Mutations in a minibinder for a Nyssorhynchus von Hippel-Lindau beta domain protein

The starting design is a 65-residue minibinder whose long N-terminal loop runs along a target strand, while its helices cover a neighbouring aromatic patch. The target is a von Hippel-Lindau disease tumour suppressor beta domain-containing protein from Nyssorhynchus. All structures and binding effects here are computed, and none is measured.

Target sequence: MANSRAPLKSEQSEIRSFVKYINTTQRPVEVLWVDYSGRASHFKLLQPREFCLVNTYVTHPWRFRDRETGEQMHVRNQTVYMPEPWFTSFDSNGKLTRKEIRIHFPLRTLRENCLWRITELVPGEDGLRVLEIPRILVDELLDRRKNKLAARRS

Starting design: RPPRYEPPENYVPSSGGENADLERWLADDRGRFDALRSPRELAAFRAESPADADALERMRRLEAQ

The predicted pose of the binder on its target:
């Protein structure tokens, strides 16, 4: 595949963007800034319905995850939010405003809901390995468990 | 020389509310905004930021209303 994209990272801080990140979920959501090295670094923890006001730049990517499960949250059905230029944020009265960015869960399929529930109900990796289900699903459950434990420790 | 690598900041509004500081910032940067509207700088801006050029055109349509 010849269509490659530049690495996801923050670039020059040139055009400002004024945003308000709103956690519309019932979960603790970690707001992550993708820094100049491409690392997703902790910026703020938002409890359910909390928000934070952020002054950022157009070329600075943002990601969001459930603090406890590690699941990637979405903004406008995408996992990455790319801030919009400040001059796109005038209201109908001509006043400059902050762009409201609502953080939400991705649409979960029935399969994904079931897999998530299984990780809640089955103790430990050994319990997952003895389930009589296809190996690709066992591997996926083990990965979800690992990410959940990693998110709880950070 | 313009700042190149400023990190984002968690903003705490002043007593005038969250939009009052935006209005102050806009007043301070109006000259830079006007410079973006010059033909030469618009061409450079469009070349670097095609998606933002679309947004600037939308802003201009709002100004014309």
């Amino acid at each position: 595949m010849a269509n490659s994209r530049a690495p996801l990272k923050s670039e020059q801080s040139e055009i400002r963007s004024f945003v308000k990140y709103i956690n519309t979920t019932q979960r603790p959501v970690e707001v992550l800034w993708v820094d100049y090295s491409g690392r997703a670094s902790h910026f703020k923890l938002l409890q359910p319905r909390e928000f934070c006001l952020v002054n950022t730049y157009v070329t600075h990517p943002w990601r969001f995850r459930d603090r406890e499960t590690g699941e990637q949250m979405h903004v406008r059905n995408q996992t990455v939010y790319m801030p919009e230029p400040w001059f796109t944020s005038f209201d109908s009265n001509g006043k400059l405003t902050r762009k409201e960015i609502r953080i939400h869960f991705p649409l979960r399929t029935l399969r994904e809901n079931c897999l998530w529930r299984i990780t809640e109900l089955v103790p430990g990796e050994d319990g997952l390995r003895v389930l009589e289900i296809p190996r690709i699903l066992v591997d996926e459950l083990l990965d979800r468990r690992k990410n959940k434990l990693a998110a709880r420790r950070s | 020389r313009p700042p190149r690598y400023e990190p984002p900041e968690n903003y705490v509004p002043s007593s005038g509310g969250e939009n009052a500081d935006l209005e102050r910032w806009l007043a301070d940067d109006r000259g830079r905004f006007d410079a973006l509207r010059s033909p030469r700088e618009l061409a450079a801006f469009r070349a670097e930021s095609p998606a933002d050029a679309d947004a600037l055109e939308r802003m201009r349509r709002l100004e014309a209303q």

Binder Glu9 and Tyr11 pair their backbones with target Asn55 and Leu53, and binder Pro8 nestles among target Trp33, Phe43, Thr56 and Trp62. In the first helix, binder Leu22 and Trp25 rest against target Phe18 and Leu96. Each candidate mutates the running best, initially this design, and is compared with it.

The first candidate is Asn10Leu/Leu26Phe. Asn10, in the loop, touches target Phe43, and Leu26, in the first helix, touches target Trp86. The predicted effect is strongly positive, and this becomes the running best. Leu10 adds target Cys52, Phe26 adds target Phe90 and Leu96, and binder Asp21 gains a salt bridge to target Arg98. Fuller nonpolar packing probably helps, though neither mutation is tested alone.

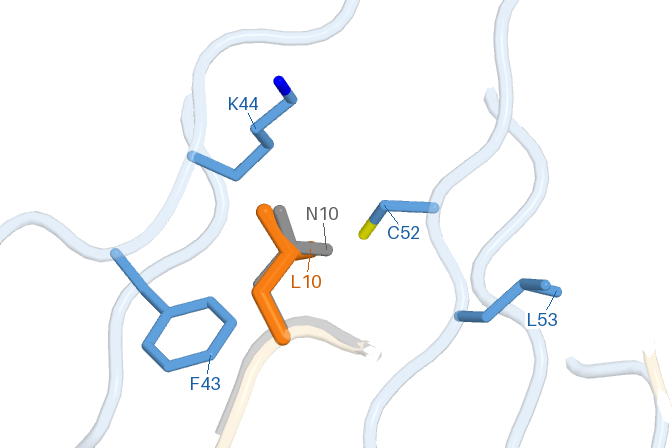
Asn10Leu beside target Phe43, Lys44, Cys52 and Leu53, with the old side chain gray, the new one orange and target residues blue. In every panel, a dashed line is a polar contact in that particular model; the description keeps to bonds found in a majority of the models.

Glu18Asp shortens a loop residue that forms a salt bridge with target Lys20 and lies against target Phe51 and Leu53. The predicted effect is strongly negative. Asp18 keeps the bridge but no longer reaches Phe51, suggesting that length matters as well as charge.

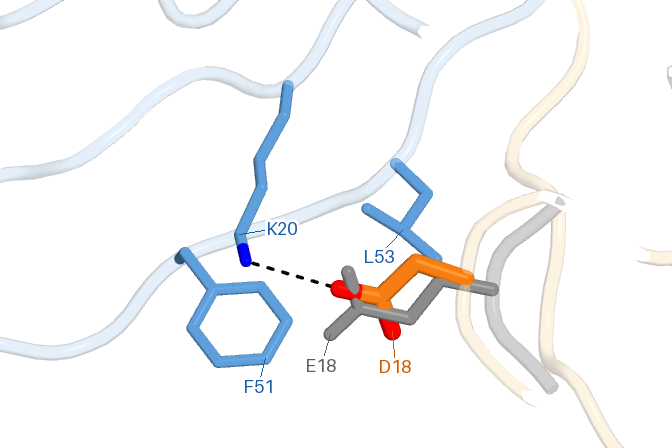
Glu18Asp with target Lys20, Phe51 and Leu53.

Glu9Val alters a residue whose contact is a backbone hydrogen bond to target Asn55. Here the predicted effect is positive, and Val9 is carried forward. The contacts are unchanged and offer no explanation, but a small, uncharged, beta-branched residue may suit this strand-like pairing.

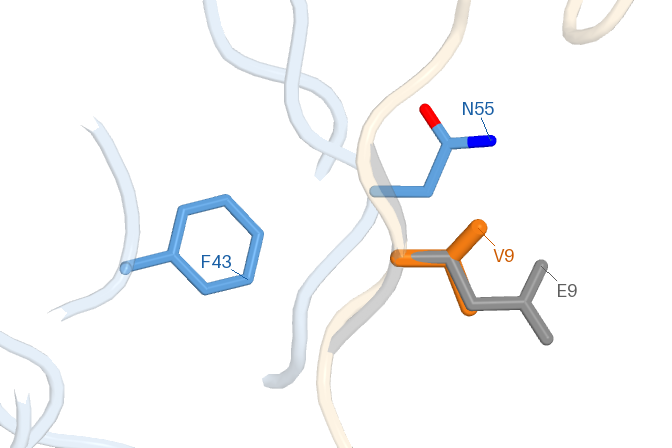
Glu9Val near target Phe43 and Asn55.

Val9Asp puts an acid back at that position, still paired with target Asn55. A large negative effect is predicted. The backbone bond survives, while binder Asp52 and Leu56 lose target Trp86. Aspartate's poor fit to extended backbones may be responsible.

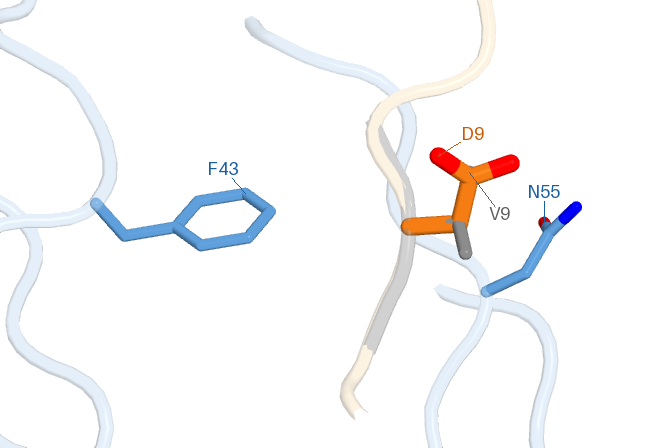
Val9Asp near target Phe43 and Asn55.

Arg1Tyr/Glu18Asn replaces the partners in salt bridges to target Glu14 and Lys20, respectively. The predicted effect is strongly negative. Tyr1 finds no lasting contact, and Asn18 loses both Lys20 and target Phe51. Either change could be costly, although the second echoes the shortening in Glu18Asp.

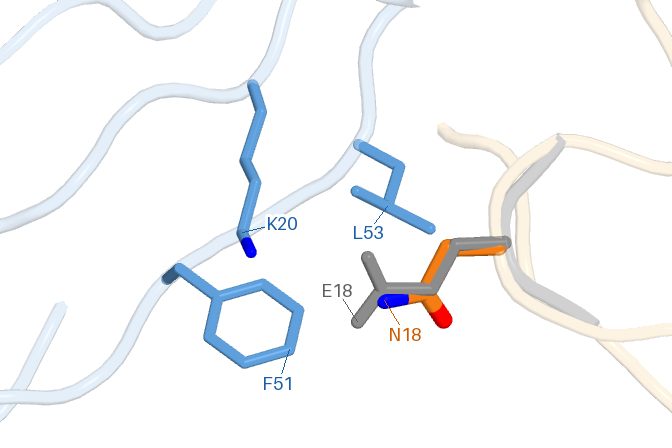
Glu18Asn with target Lys20, Phe51 and Leu53.

Ser49His enlarges a loop residue that has no stable contact with the target. Its predicted effect is large and negative. His49 meets target Glu14, the binder shifts, and binder Arg4 and Glu6 lose their backbone bonds to target Ser13. The new contact seems to come at the expense of the loop's seating.

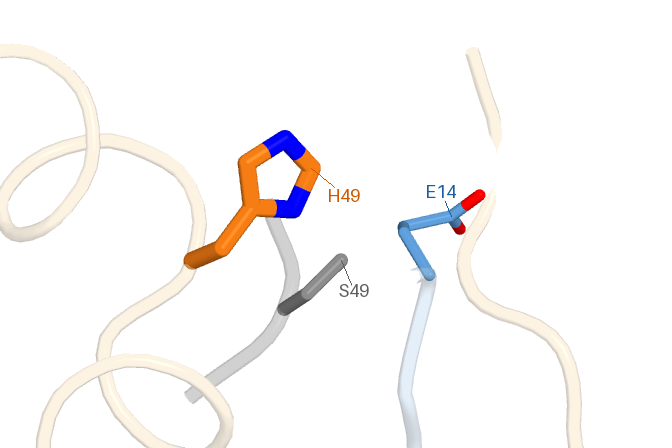
Ser49His and target Glu14, with the old binder overlaid on the new pose.

In Pro13Ala/Leu22Lys, the proline being replaced rests on target Leu53, and the leucine sits among target Phe18, Leu96, Thr97 and Arg98. The predicted effect is strongly negative. The binder cannot be placed reliably, so its contacts are unknown. Burying a charge at position 22 is a plausible cause, as is losing proline's rigidity.

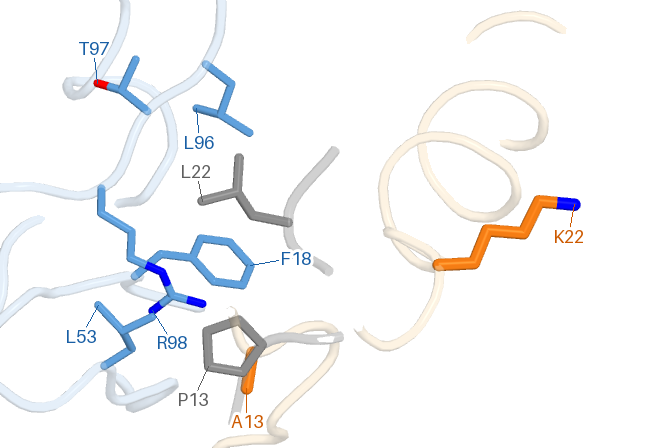
Pro13Ala/Leu22Lys overlaid on the earlier design's pose, with target Phe18, Leu53, Leu96, Thr97 and Arg98.

Tyr5Phe/Pro13Leu changes loop residues that touch target Gln12 and Tyr36, and target Leu53, respectively. For this pair the predicted effect is strongly negative. Both replacements keep those partners, so local contacts explain little. The missing hydroxyl or a more flexible loop could matter.

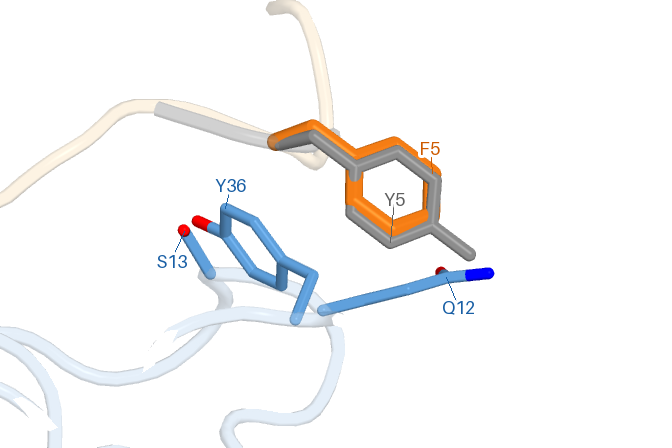
Tyr5Phe beside target Gln12, Ser13 and Tyr36.

Tyr5Leu/Glu23Pro removes the ring lying on target Gln12 and Tyr36, along with a first-helix acid that grazes target Lys95. The predicted effect is negative. Leu5 keeps only Tyr36. Pro23 reaches target Phe18 and Trp86, but binder Trp25 loses target Arg16 and Phe18, perhaps because proline distorts the helix.

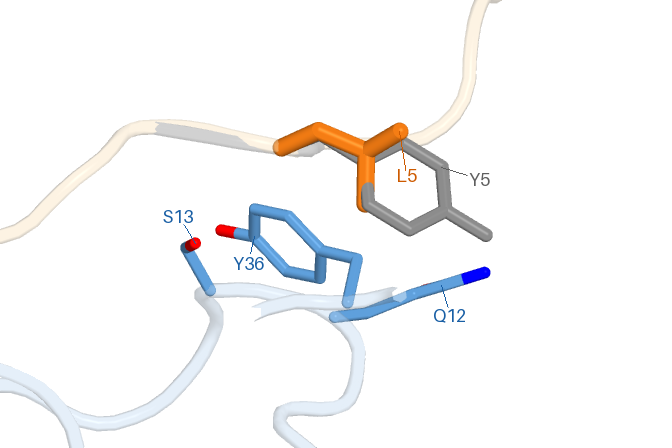
Tyr5Leu beside target Gln12, Ser13 and Tyr36.

Next is Glu6Val/Phe26Tyr. Glu6 packs against and hydrogen-bonds to target Tyr57, and its backbone bonds to target Ser13 and Tyr36. Phe26 lies among target Trp86, Phe90 and Leu96. The predicted effect is positive, and both mutations join the running best. Val6 trades the Tyr57 hydrogen bond for packing on Ser13, Tyr26 keeps the same neighbours, and binder Val9 now leans on target Asn55. A snugger fit may explain the gain, but neither mutation can be credited separately.

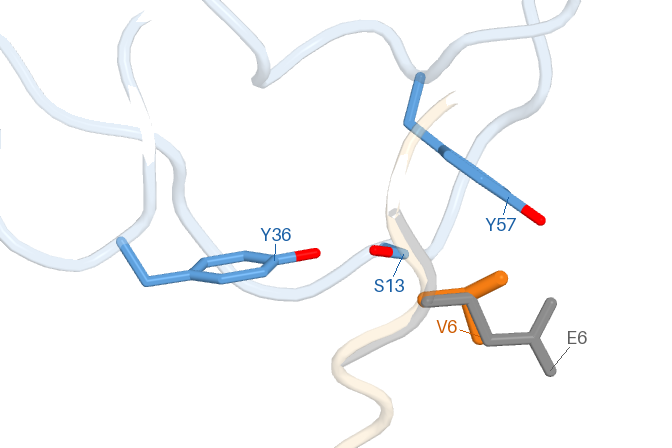
Glu6Val with target Ser13, Tyr36 and Tyr57.

Val6Thr/Val9Phe replaces the valines resting on target Ser13 and Tyr57, and on target Asn55. This candidate has a strongly negative predicted effect. Thr6 loses Ser13, Phe9 stays on Asn55, and binder Glu18 exchanges target Lys20 for Arg98. Added polarity at position 6 or bulk at position 9 may unsettle the loop.

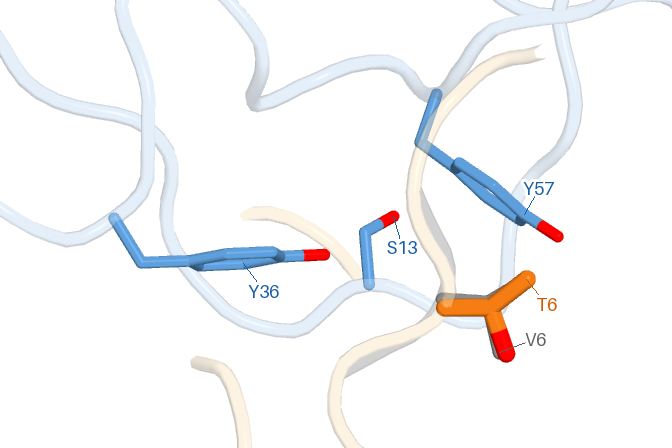
Val6Thr with target Ser13, Tyr36 and Tyr57.

Arg4Tyr changes a residue that pairs its backbone with target Ser13 and holds a positive charge near target Arg16. The predicted effect is neutral, and Arg4 stays. Tyr4 keeps the pairing and removes the like charge, so that repulsion apparently costs little.

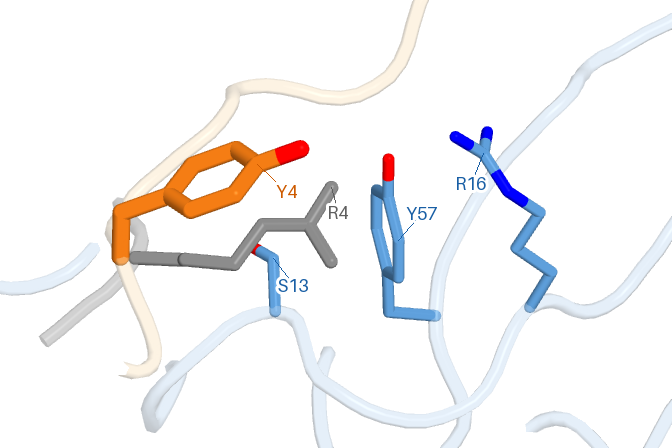
Arg4Tyr near target Ser13, Arg16 and Tyr57.

Val6Glu/Leu10Asn restores starting residues where valine touches target Ser13 and Tyr57, and leucine touches target Phe43 and Cys52. Little change is predicted, and the running best stands. The Ser13 and Cys52 contacts disappear, so they look dispensable. This hints that position 26 contributed to the earlier gains, without proving it.

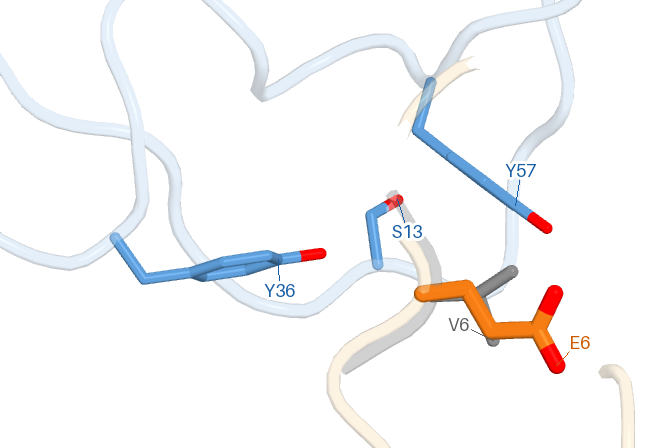
Val6Glu with target Ser13, Tyr36 and Tyr57.

Asp21Asn/Asp29Ala removes acids from the first helix. Asp21 hydrogen-bonds to target Asn55 and forms a salt bridge with target Arg98, while Asp29 only brushes target Trp86. The predicted effect is negative. Asn21 is left with a hydrogen bond to Arg98, Ala29 has no steady partner, and binder Glu23 loses its salt bridge to target Lys95. Weaker charge pairing is the likely reason.

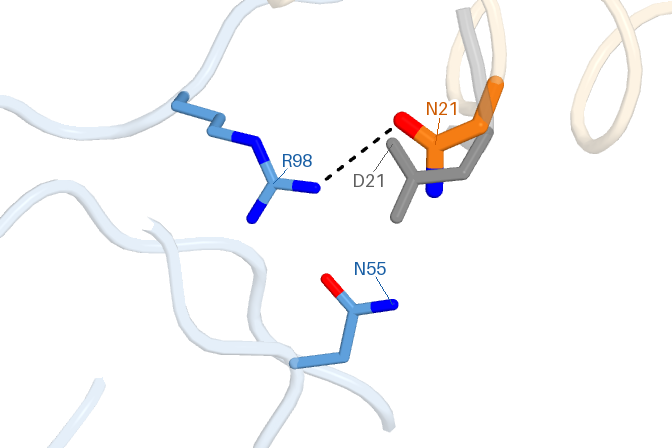
Asp21Asn with target Asn55 and Arg98.

Pro3Glu/Tyr11Leu replaces a proline lying on target Gln12 and a tyrosine that both pairs with and covers target Leu53. A strongly negative effect is predicted. Glu3 loses contact, while Leu11 keeps Leu53 and adds target Asn55. Binder Glu18 also loses its backbone bond to target Arg98, so one or both rings may help organize the loop.

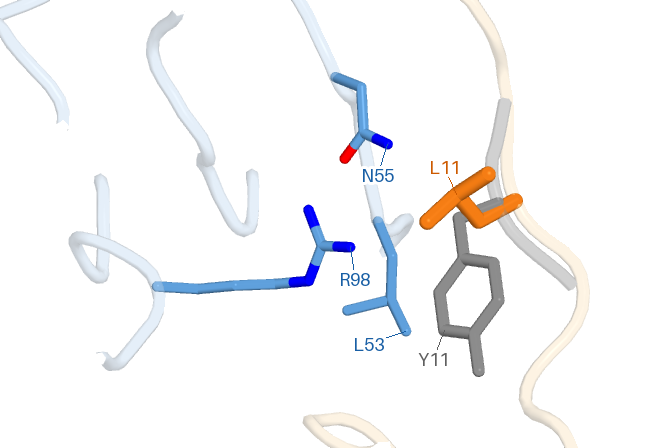
Tyr11Leu with target Leu53, Asn55 and Arg98.

Glu23Leu swaps the helical residue bridged to target Lys95 for a nonpolar one. The predicted effect is large and negative. Leu23 touches target Leu96, which apparently cannot make up for the lost salt bridge.

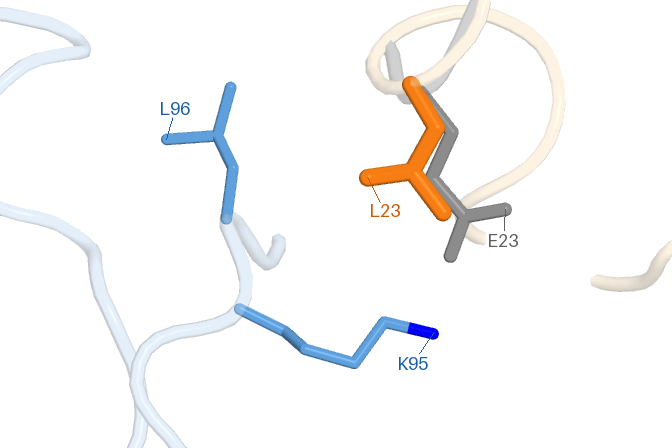
Glu23Leu with target Lys95 and Leu96.

Val6Leu/Asn19His enlarges the valine on target Ser13 and Tyr57, and an asparagine that skims target Thr97 and Arg98. Together they have a strongly negative predicted effect. Leu6 keeps its partners, His19 has no lasting contact, and binder Pro7 loses target Trp33. Either larger side chain might displace the loop.

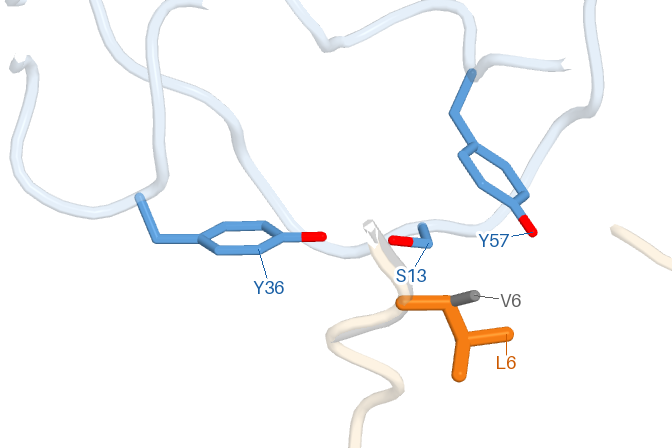
Val6Leu with target Ser13, Tyr36 and Tyr57.

Glu23Asp shortens the acid paired with target Lys95. The predicted effect is neutral, so Glu23 is retained. Asp23 keeps the salt bridge, which together with Glu23Leu suggests that charge matters more than length here.

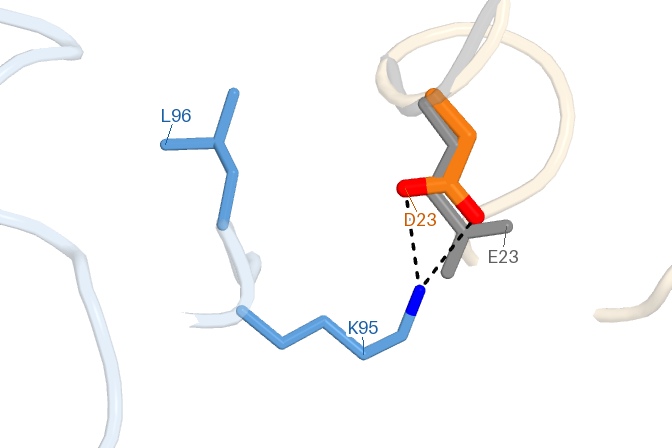
Glu23Asp with target Lys95 and Leu96.

The overall best design is Glu6Val/Glu9Val/Asn10Leu/Leu26Tyr. Its predicted effect relative to the start is strongly positive, and its interface is modelled with confidence.

Final design: RPPRYVPPVLYVPSSGGENADLERWYADDRGRFDALRSPRELAAFRAESPADADALERMRRLEAQ

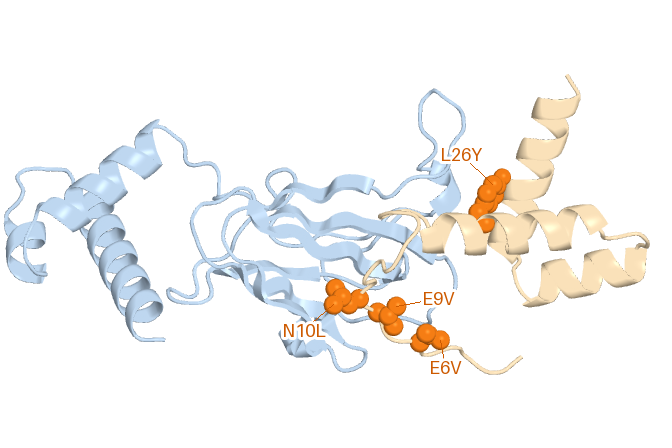
The final complex, with the target pale blue, the binder pale orange and side chains that differ from the start as orange spheres.

For this target, the predictions favor an extended binder loop whose backbone bonds to target Ser13, Tyr36, Asn55 and Leu53. Binder Pro8 sits among target aromatics throughout, though it is never varied, and position 9 does best with valine among the residues tried. Positions 4, 6 and 10 allow some alternatives. Binder Pro3, Tyr5, Tyr11 and Pro13 are safest kept, with the caveat that each is changed only in a pair.

In the first helix, the predictions favor nonpolar and aromatic side chains, with binder Leu22, Trp25 and Tyr26 covering target Phe18, Trp86, Phe90 and Leu96. Around them they favor acids facing the target's basic residues: a long glutamate at binder position 18 for Lys20, probably aspartate at 21 for Arg98, and either acid at 23 for Lys95. They argue against shortening Glu18, neutralizing those acids, placing aspartate at 9 or histidine at 49, and, less certainly, burying a charge at 22.